The target is a DUF6894 family protein from Phyllobacteriaceae, or possibly one domain of it. The site combines a largely acidic helical surface with neighbouring strands and loops, and the binder is an antibody Fv. All structures and binding outcomes described here are computed, and none is measured.

Target sequence: MPRYFFHVAGECARTAANSDIELPDPNAAWSEAITTCGEMIKDLDGTLPIGTDWKMEVADDDGPIFVISVRSARLR

Starting design: VH: DVKLVESGGGLVKLGGSLKLSCAASGFTDDSPKMSWVRQTPEKRLELVAVIYYSGSIRYYPDTVKGRFTISRDNAQNTLYLQMSSLKSEDTALYYCARKYKVDGKINDYWGQGTTLTVSS VL: DVVMTQTPLSLPVSLGDQASISCRSSQSLLLSNGINLLHWYLQKPGQSPKLLIYKASIRASGVPDRFSGSGSGTDFTLKISRVEAEDLGVYFCSQSFTQFVTFGGGTKLEIK

A model of the two together, with the target as the first chain:
């Protein structure tokens, strides 16, 4: 099965957390990225600063495939 | 009451293998990430492995990467640590741990640990 | 890796004394919103570590108010206003700023 690499960046990111895993196809990798992104943000326990960037990049052996970006802003 | 119970420790020869288990019960929140942390004979605490709920995202410090594998069975609320190519420095008391939030306050729950002794 | 340095390694006290334990990190643990990702644990004899203080100054559930945490960035202090026998054990600081949680070497609080 193809290998996929998950990399998280931004303040509060697990910056060294390159996890490689074998998944059947890019749709499976996207599904995993969405699920894990939610778990990681929940694990921050509300410590993520407003206005900072947080993102998860997913790649295969040919390079980056997709990214999830989480952004926030104070409006008042 | 929440409970984490580690098991499977023992005496293993250099280069040997062993699988640890951690049974979780009483937790009412969604299953969070879980960790293995070890305490050396010198009493130092070291993170050994982390696994997220889906089981796909796992990470390890360089000291054990390639030799240890963390896994979980969410249907049975059980966490595992498969260890191979064991070295004398792997001798330690191994804890499983997770967070549990109660009344808006965070707590860490650690089991009582299971001992691995690596002999020559 | 983030190196956590605790001082002293051993702290002998009499019951009722004030105790102070220092923890220094090799990099700042301060987030841009003012939160420090520094935590304190107590391991009593024969027990697993238990969370005492999180985010530098917040007491975990059930922790008596004689325990207080302070500091920011790289320098942190745990204080016990009046030491009781149940406070004896080894105190560890830890950081969760990075993916790999790291711990200080511990401070043993013991009776003179």
């Amino acid at each position: 099965m193809p290998r996929y690499f998950f990399h998280v960046a931004g303040e509060c990111a697990r910056t060294a957390a390159n996890s490689d895993i074998e998944l059947p196809d890019p749709n499976a990798a996207w599904s995993e990225a969405i699920t894990t992104c939610g778990e990681m943000i929940k694990d921050l326990d509300g410590t993520l600063p407003i206005g900072t960037d947080w993102k998860m990049e997913v790649a295969d052996d040919d390079g980056p495939i997709f990214v999830i970006s989480v952004r926030s802003a104070r409006l008042r | 009451d929440v409970k984490l119970v580690e098991s499977g420790g023992g005496l293993v020869k250099l280069g040997g293998s062993l699988k640890l288990s951690c049974a979780a019960s009483g937790f009412t929140d969604d299953s969070p990430k879980m960790s293995w942390v070890r305490q050396t004979p010198e009493k130092r605490l070291e993170l050994v492995a982390v696994i997220y709920y889906s089981g796909s995202i796992r990470y390890y410090p360089d000291t054990v990467k390639g030799r240890f594998t963390i896994s979980r069975d969410n249907a049975q609320n059980t966490l595992y640590l498969q260890m191979s190519s064991l070295k004398s420095e792997d001798t330690a008391l191994y804890y499983c741990a997770r967070k549990y939030k109660v009344d808006g306050k965070i707590n860490d729950y650690w089991g009582q640990g299971t001992t691995l002794t690596v002999s020559s | 890796d983030v190196v956590m340095t605790q001082t002293p390694l051993s702290l002998p006290v009499s019951l009722g004394d004030q105790a102070s334990i220092s923890c220094r990190s090799s990099q700042s643990l301060l987030l841009s919103n003012g939160i420090n990702l520094l935590h304190w644990y107590l391991q009593k004899p024969g027990q697993s570590p238990k969370l005492l203080i999180y985010k530098a100054s917040i007491r975990a559930s059930g922790v008596p108010d004689r325990f207080s945490g302070s500091g920011s960035g790289t320098d942190f202090t745990l204080k016990i206003s009046r030491v009781e026998a149940e406070d004896l054990g080894v105190y560890f600081c830890s950081q969760s700023f990075t993916q790999f949680v790291t711990f200080g070497g511990g401070t043993k609080l013991e009776i003179k």

Numbering is sequential along each chain. Binder residues carry HC (heavy chain) or LC (light chain), and unprefixed residues belong to the target. Each mutant is built on the running best, initially the starting design, and compared with it.

## Mutant 1

HC R58N leaves computed binding about unchanged. The arginine, in CDR-H2, only grazes strand residue S19, whereas the asparagine has a backbone hydrogen bond with it. That bond brings no evident gain, and the substitution is not kept.

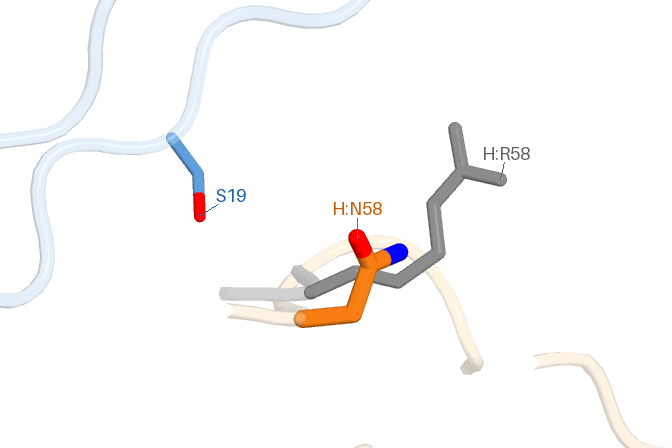
HC R58N beside target S19, with the old side chain gray, the new one orange and target residues blue. Dashes in these pictures mark polar contacts in a single prediction; the text goes by what most predictions agree on, which may be fewer bonds.

## Mutant 2

With LC Q99S in CDR-L3, the design ranks about level. Glutamine packs against R14 and A16 and hydrogen-bonds to the A16 backbone. Serine retains the R14 packing and bonds to the R14 backbone instead, apparently an even trade. The starting design stays.

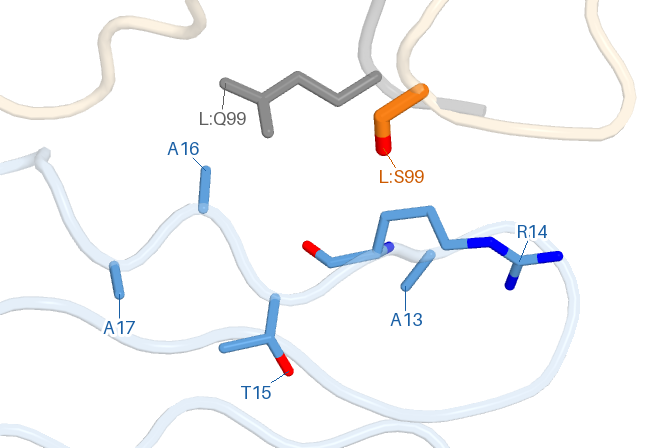
LC Q99S with target residues A13 to A17.

## Mutant 3

HC D30Y + HC Y52R + HC I57L + LC L31H ranks far lower. The original residues supply, respectively, a salt bridge to K42 and packing against E39/M40, F6/S19/T36 and E11/C12/T47. The mutant cannot be placed reliably on the target, so its contacts are unknown and no single substitution can be blamed.

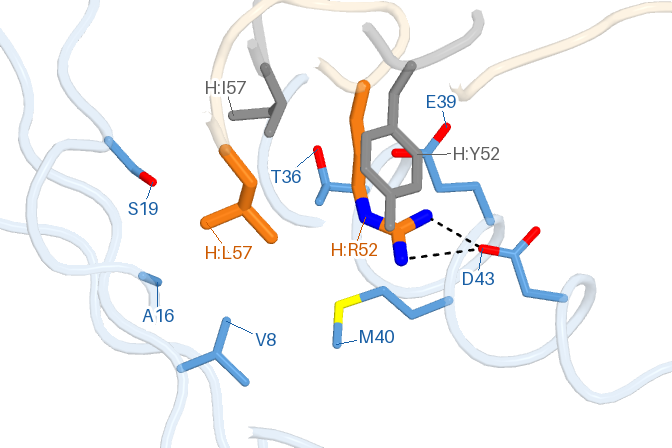
HC I57L and HC Y52R near target S19, T36, E39 and M40.

## Mutant 4

HC Y52E + HC Y53S + HC I57V + LC S32T is expected to be a far weaker binder. Originally, HC Y53 has a backbone hydrogen bond with E39, and LC S32 hydrogen-bonds to E11. The mutant again yields no dependable complex. Smaller side chains may leave gaps, and glutamate at HC 52 may be repelled by E39 and D43.

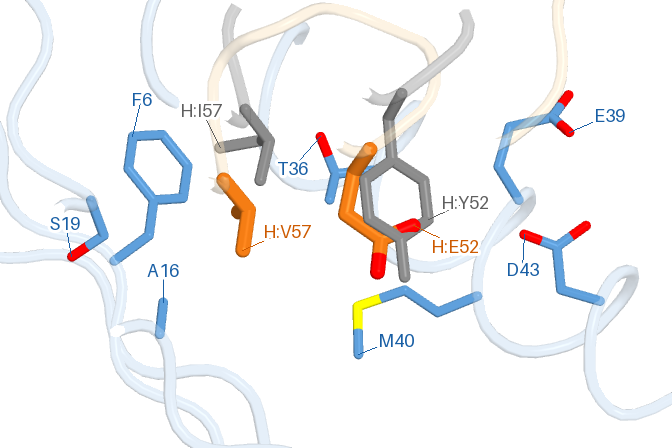
HC I57V and HC Y52E near target F6, T36, E39, M40 and D43.

## Mutant 5

HC Y53W makes no appreciable difference to computed binding. The tyrosine's backbone hydrogen bond with E39 gives way to tryptophan packing on the same residue, and LC Q99 picks up T15. The larger ring seems tolerated but is not adopted.

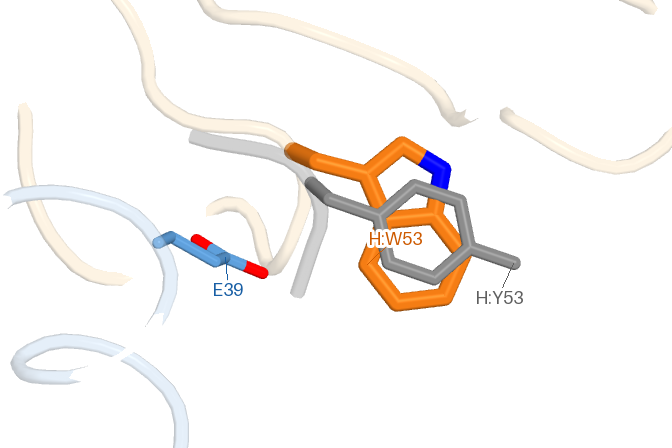
HC Y53W beside target E39.

## Mutant 6

HC R58N + HC Y59F ranks alongside the starting design, which remains the running best. The asparagine again bonds with S19. Where tyrosine only brushes R14, phenylalanine packs against A17, N18 and M40. Lost contacts, including the backbone bond between HC S54 and E39, may offset these gains.

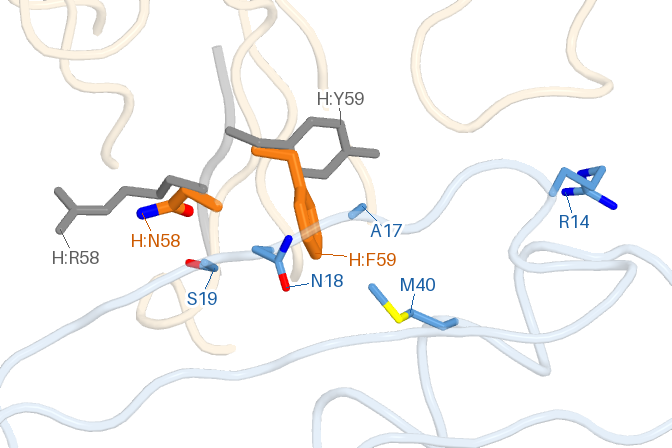
HC Y59F and HC R58N with target R14, A17, N18, S19 and M40.

## Mutant 7

With HC S56K + HC Y59F + HC V102E + LC Q99L, computed binding goes up, and this becomes the running best. HC F59 packs against V8, A17, N18, S19 and M40; lacking a hydroxyl may suit it to this partly nonpolar patch. HC K56 keeps the serine's packing on E32 but loses its hydrogen bond.

LC L99 gives up the glutamine's contacts and just reaches A17, while HC 102 has no steady contact before or after. Credit cannot be divided, particularly as HC Y59F brings no net gain in mutant 6.

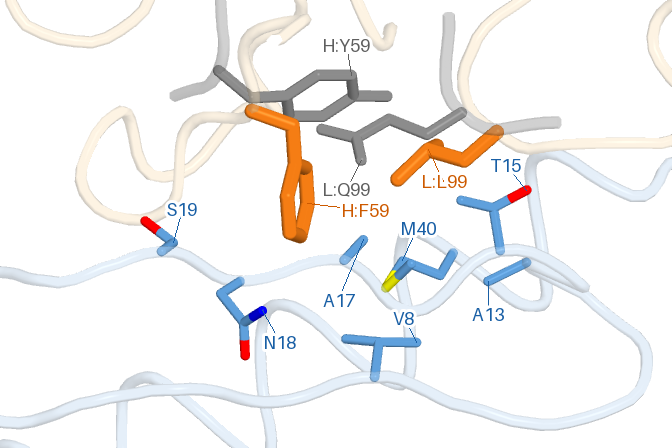
HC Y59F and LC Q99L near target V8, A13, A17, N18, S19 and M40.

## Mutant 8

Computed binding goes down sharply with HC K33N + HC K99H. In the running best, HC K33 (CDR-H1) forms a salt bridge with D43, and HC K99 (CDR-H3) with both D43 and D45. Asparagine manages only a hydrogen bond to D43, and the shorter, mostly neutral histidine loses steady contact. These acids probably need positive partners.

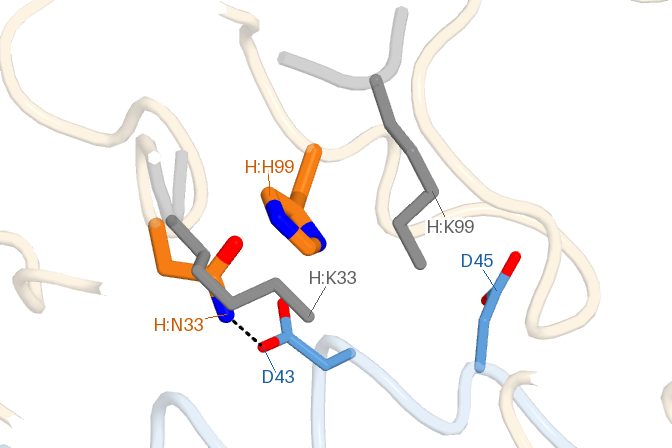
HC K99H and HC K33N with target D43 and D45.

## Mutant 9

HC R58N, now on the mutant 7 background, ranks higher and is carried forward. Both arginine and asparagine have the backbone hydrogen bond with S19 here. Nearby, HC S54 switches a hydrogen bond from E32 to E39, while HC Y53 loses its bond with E39 and HC I106 its packing on D45. These shifts do not clearly explain the gain, but comparison with mutant 1 suggests that background matters.

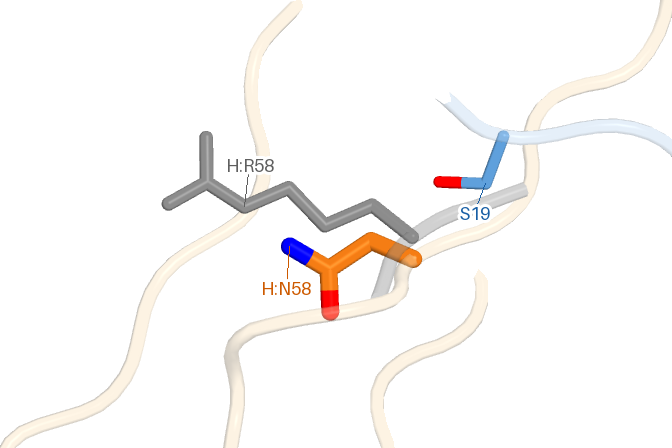
HC R58N beside target S19.

## Mutant 10

HC Y53W + HC D108T is expected to be a stronger binder and becomes the running best. Tryptophan restores the backbone hydrogen bond with E39, which tyrosine now scarcely contacts. CDR-H1 also gains packing, HC D30 on K42 and HC P32 on E39 and K42.

HC 108 has no steady contact in either form, though removing a negative charge could help against an acidic site. Neither substitution is tested alone on this background.

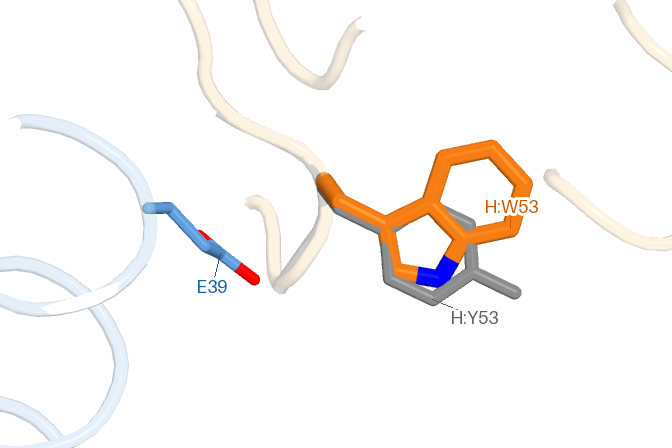
HC Y53W beside target E39.

## Mutant 11

HC K56V + HC I106E ranks lower. Valine still packs on E32 but, unlike the longer lysine, misses I21. In CDR-H3, glutamate replaces a marginal contact with D45 by a nearby like charge, which is probably repulsive. The recently gained CDR-H1 packing also disappears.

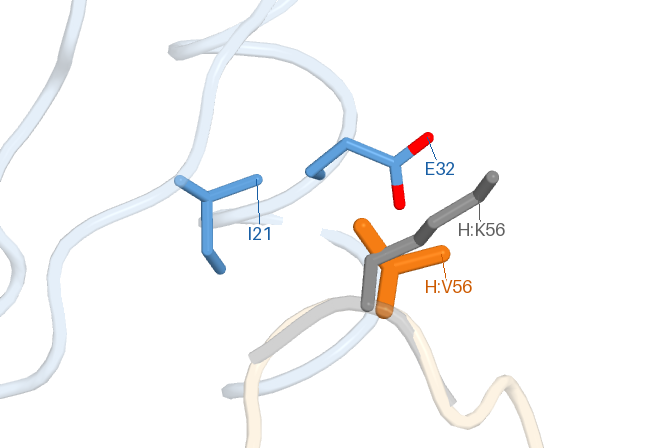
HC K56V with target I21 and E32.

## Mutant 12

HC I57W alone sends computed binding far down. Isoleucine packs between strand residue F6 and helix residues E32 and T36. Tryptophan reaches further, to I21, M40 and M56, and hydrogen-bonds to E32 and T36.

Its neighbours, however, lose contacts: HC K56 with I21, HC N58 with S19 and HC F59 with V8. HC K33 also comes close to the like-charged R14. The bulky ring appears to displace CDR-H2, outweighing its own added contacts.

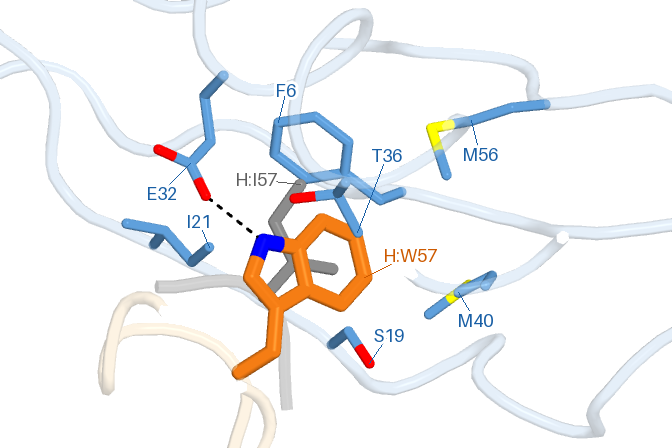
HC I57W among target F6, S19, I21, E32, T36, M40 and M56.

## Mutant 13

HC D30T + LC N33T is predicted to be a weaker binder. HC T30 is uncharged and loses the salt bridge to K42. In CDR-L1, asparagine hydrogen-bonds to the T47 backbone and packs on P49, whereas threonine holds neither contact. Either loss could account for the decline.

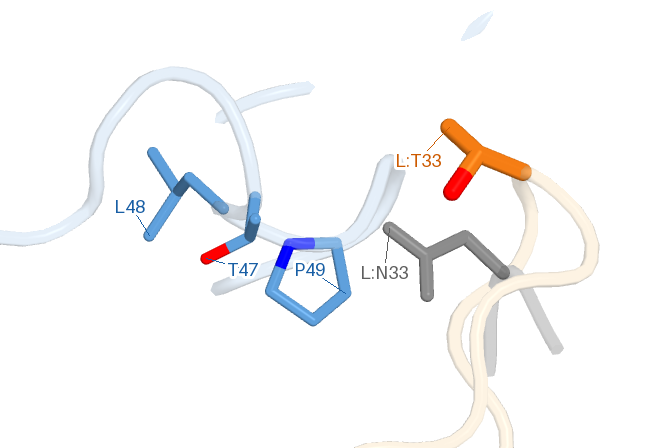
LC N33T with target T47, L48 and P49.

## Mutant 14

For LC L31I + LC I35P, computed binding goes down. LC 31 moves from packing on R14 to P49, and proline loses the isoleucine's contact with T47. Proline may also reshape CDR-L1, and the effect seems to spread, since HC P32 and HC K56 lose packing too.

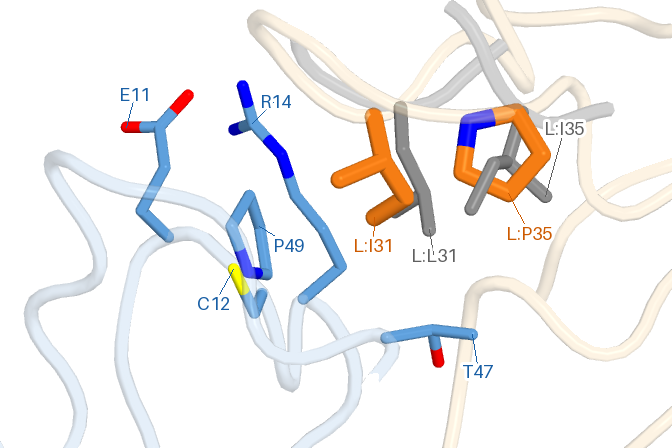
LC L31I and LC I35P near target R14, T47 and P49.

## Mutant 15

LC S32L + LC F97L ranks below the running best, and the binder shifts on the target. LC L32 packs on I50, where serine only skims P49. LC F97, in CDR-L3, packs against R14 and has a backbone hydrogen bond with it, but leucine contacts P49 instead. An aromatic ring may be the better partner for the arginine.

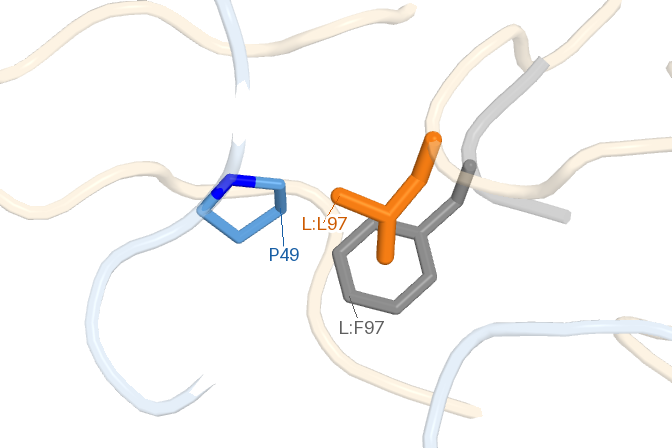
LC F97L near target P49, with the old binder overlaid on the new pose.

## Mutant 16

HC D30Y + LC L31F is expected to be a much weaker binder. Tyrosine packs on K42 but cannot form the aspartate's salt bridge. Phenylalanine leaves the leucine's partner, R14, for T47, L48 and P49. The new aromatic packing apparently fails to compensate.

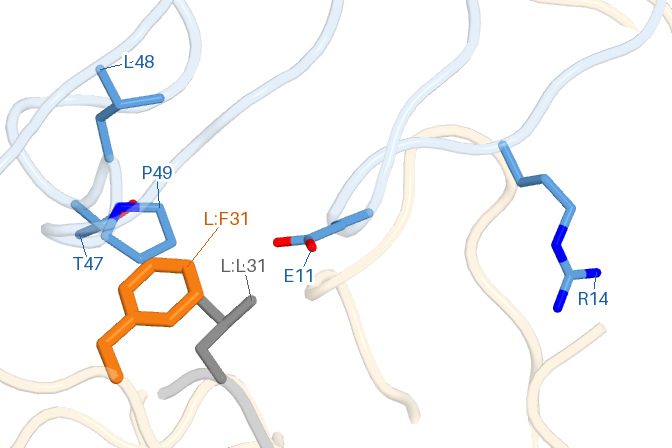
LC L31F near target R14, T47, L48 and P49.

## Mutant 17

Computed binding falls steeply with HC D30G + HC Y52L + HC S54T + HC N58F. Glycine loses K42, and leucine only grazes T36 and M40, where tyrosine packs against E39, M40 and D43. HC T54 hydrogen-bonds to E32 in place of E39, while HC F58 preserves the backbone bond with S19. A weakened hold on the helical surface is the likely cause.

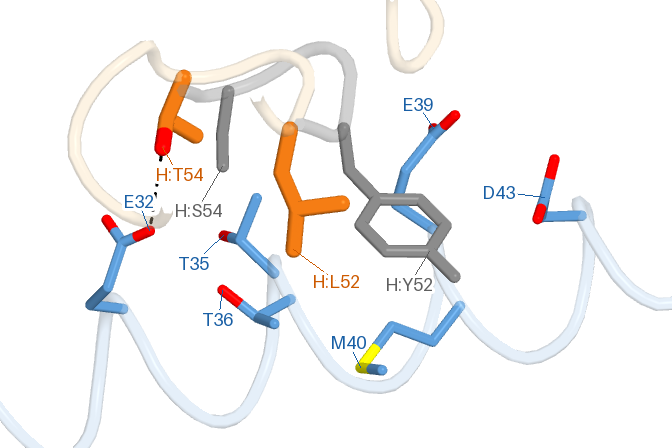
HC S54T and HC Y52L near target E32, T36, E39, M40 and D43.

## Overall best design

Mutant 10 is the overall best and ranks far higher than the starting design, with a confidently predicted interface. It carries HC Y53W + HC S56K + HC R58N + HC Y59F + HC V102E + HC D108T + LC Q99L.

Final design: VH: DVKLVESGGGLVKLGGSLKLSCAASGFTDDSPKMSWVRQTPEKRLELVAVIYWSGKINFYPDTVKGRFTISRDNAQNTLYLQMSSLKSEDTALYYCARKYKEDGKINTYWGQGTTLTVSS VL: DVVMTQTPLSLPVSLGDQASISCRSSQSLLLSNGINLLHWYLQKPGQSPKLLIYKASIRASGVPDRFSGSGSGTDFTLKISRVEAEDLGVYFCSQSFTLFVTFGGGTKLEIK

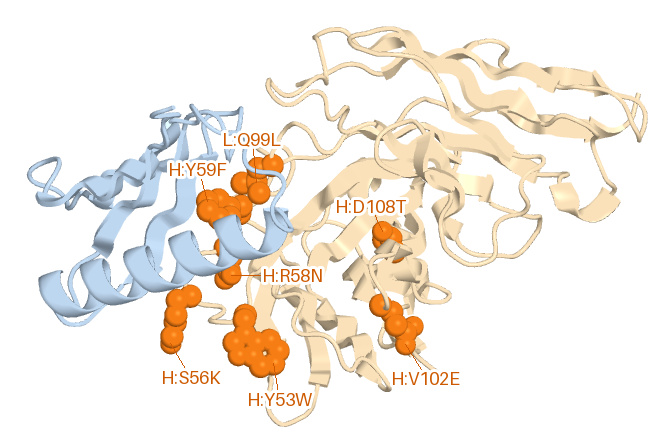
The whole final complex, with the target pale blue, the binder pale orange and side chains that differ from the start as orange spheres.

## What the target wants

The predictions favor complementary charges: lysines at HC 33, HC 99 and HC 101 facing D43 and D45, and aspartate at HC 30 facing K42. In CDR-H2, they favor tyrosine at HC 52 against E39 and M40, serine at HC 54 bonding to E39, and a compact isoleucine at HC 57. The best design also has HC W53, a long HC K56 reaching I21, HC N58 at S19 and HC F59 on the strands, although their benefit may depend on context.

On the light chain, the predictions favor LC L31 and LC F97 against R14, and LC N33 and LC I35 against the T47 loop. They disfavor neutralizing the salt bridges, adding acids near D43 or D45, shrinking HC 52 and placing tryptophan at HC 57. Most of these preferences are inferred from combined substitutions, so individual contributions remain uncertain.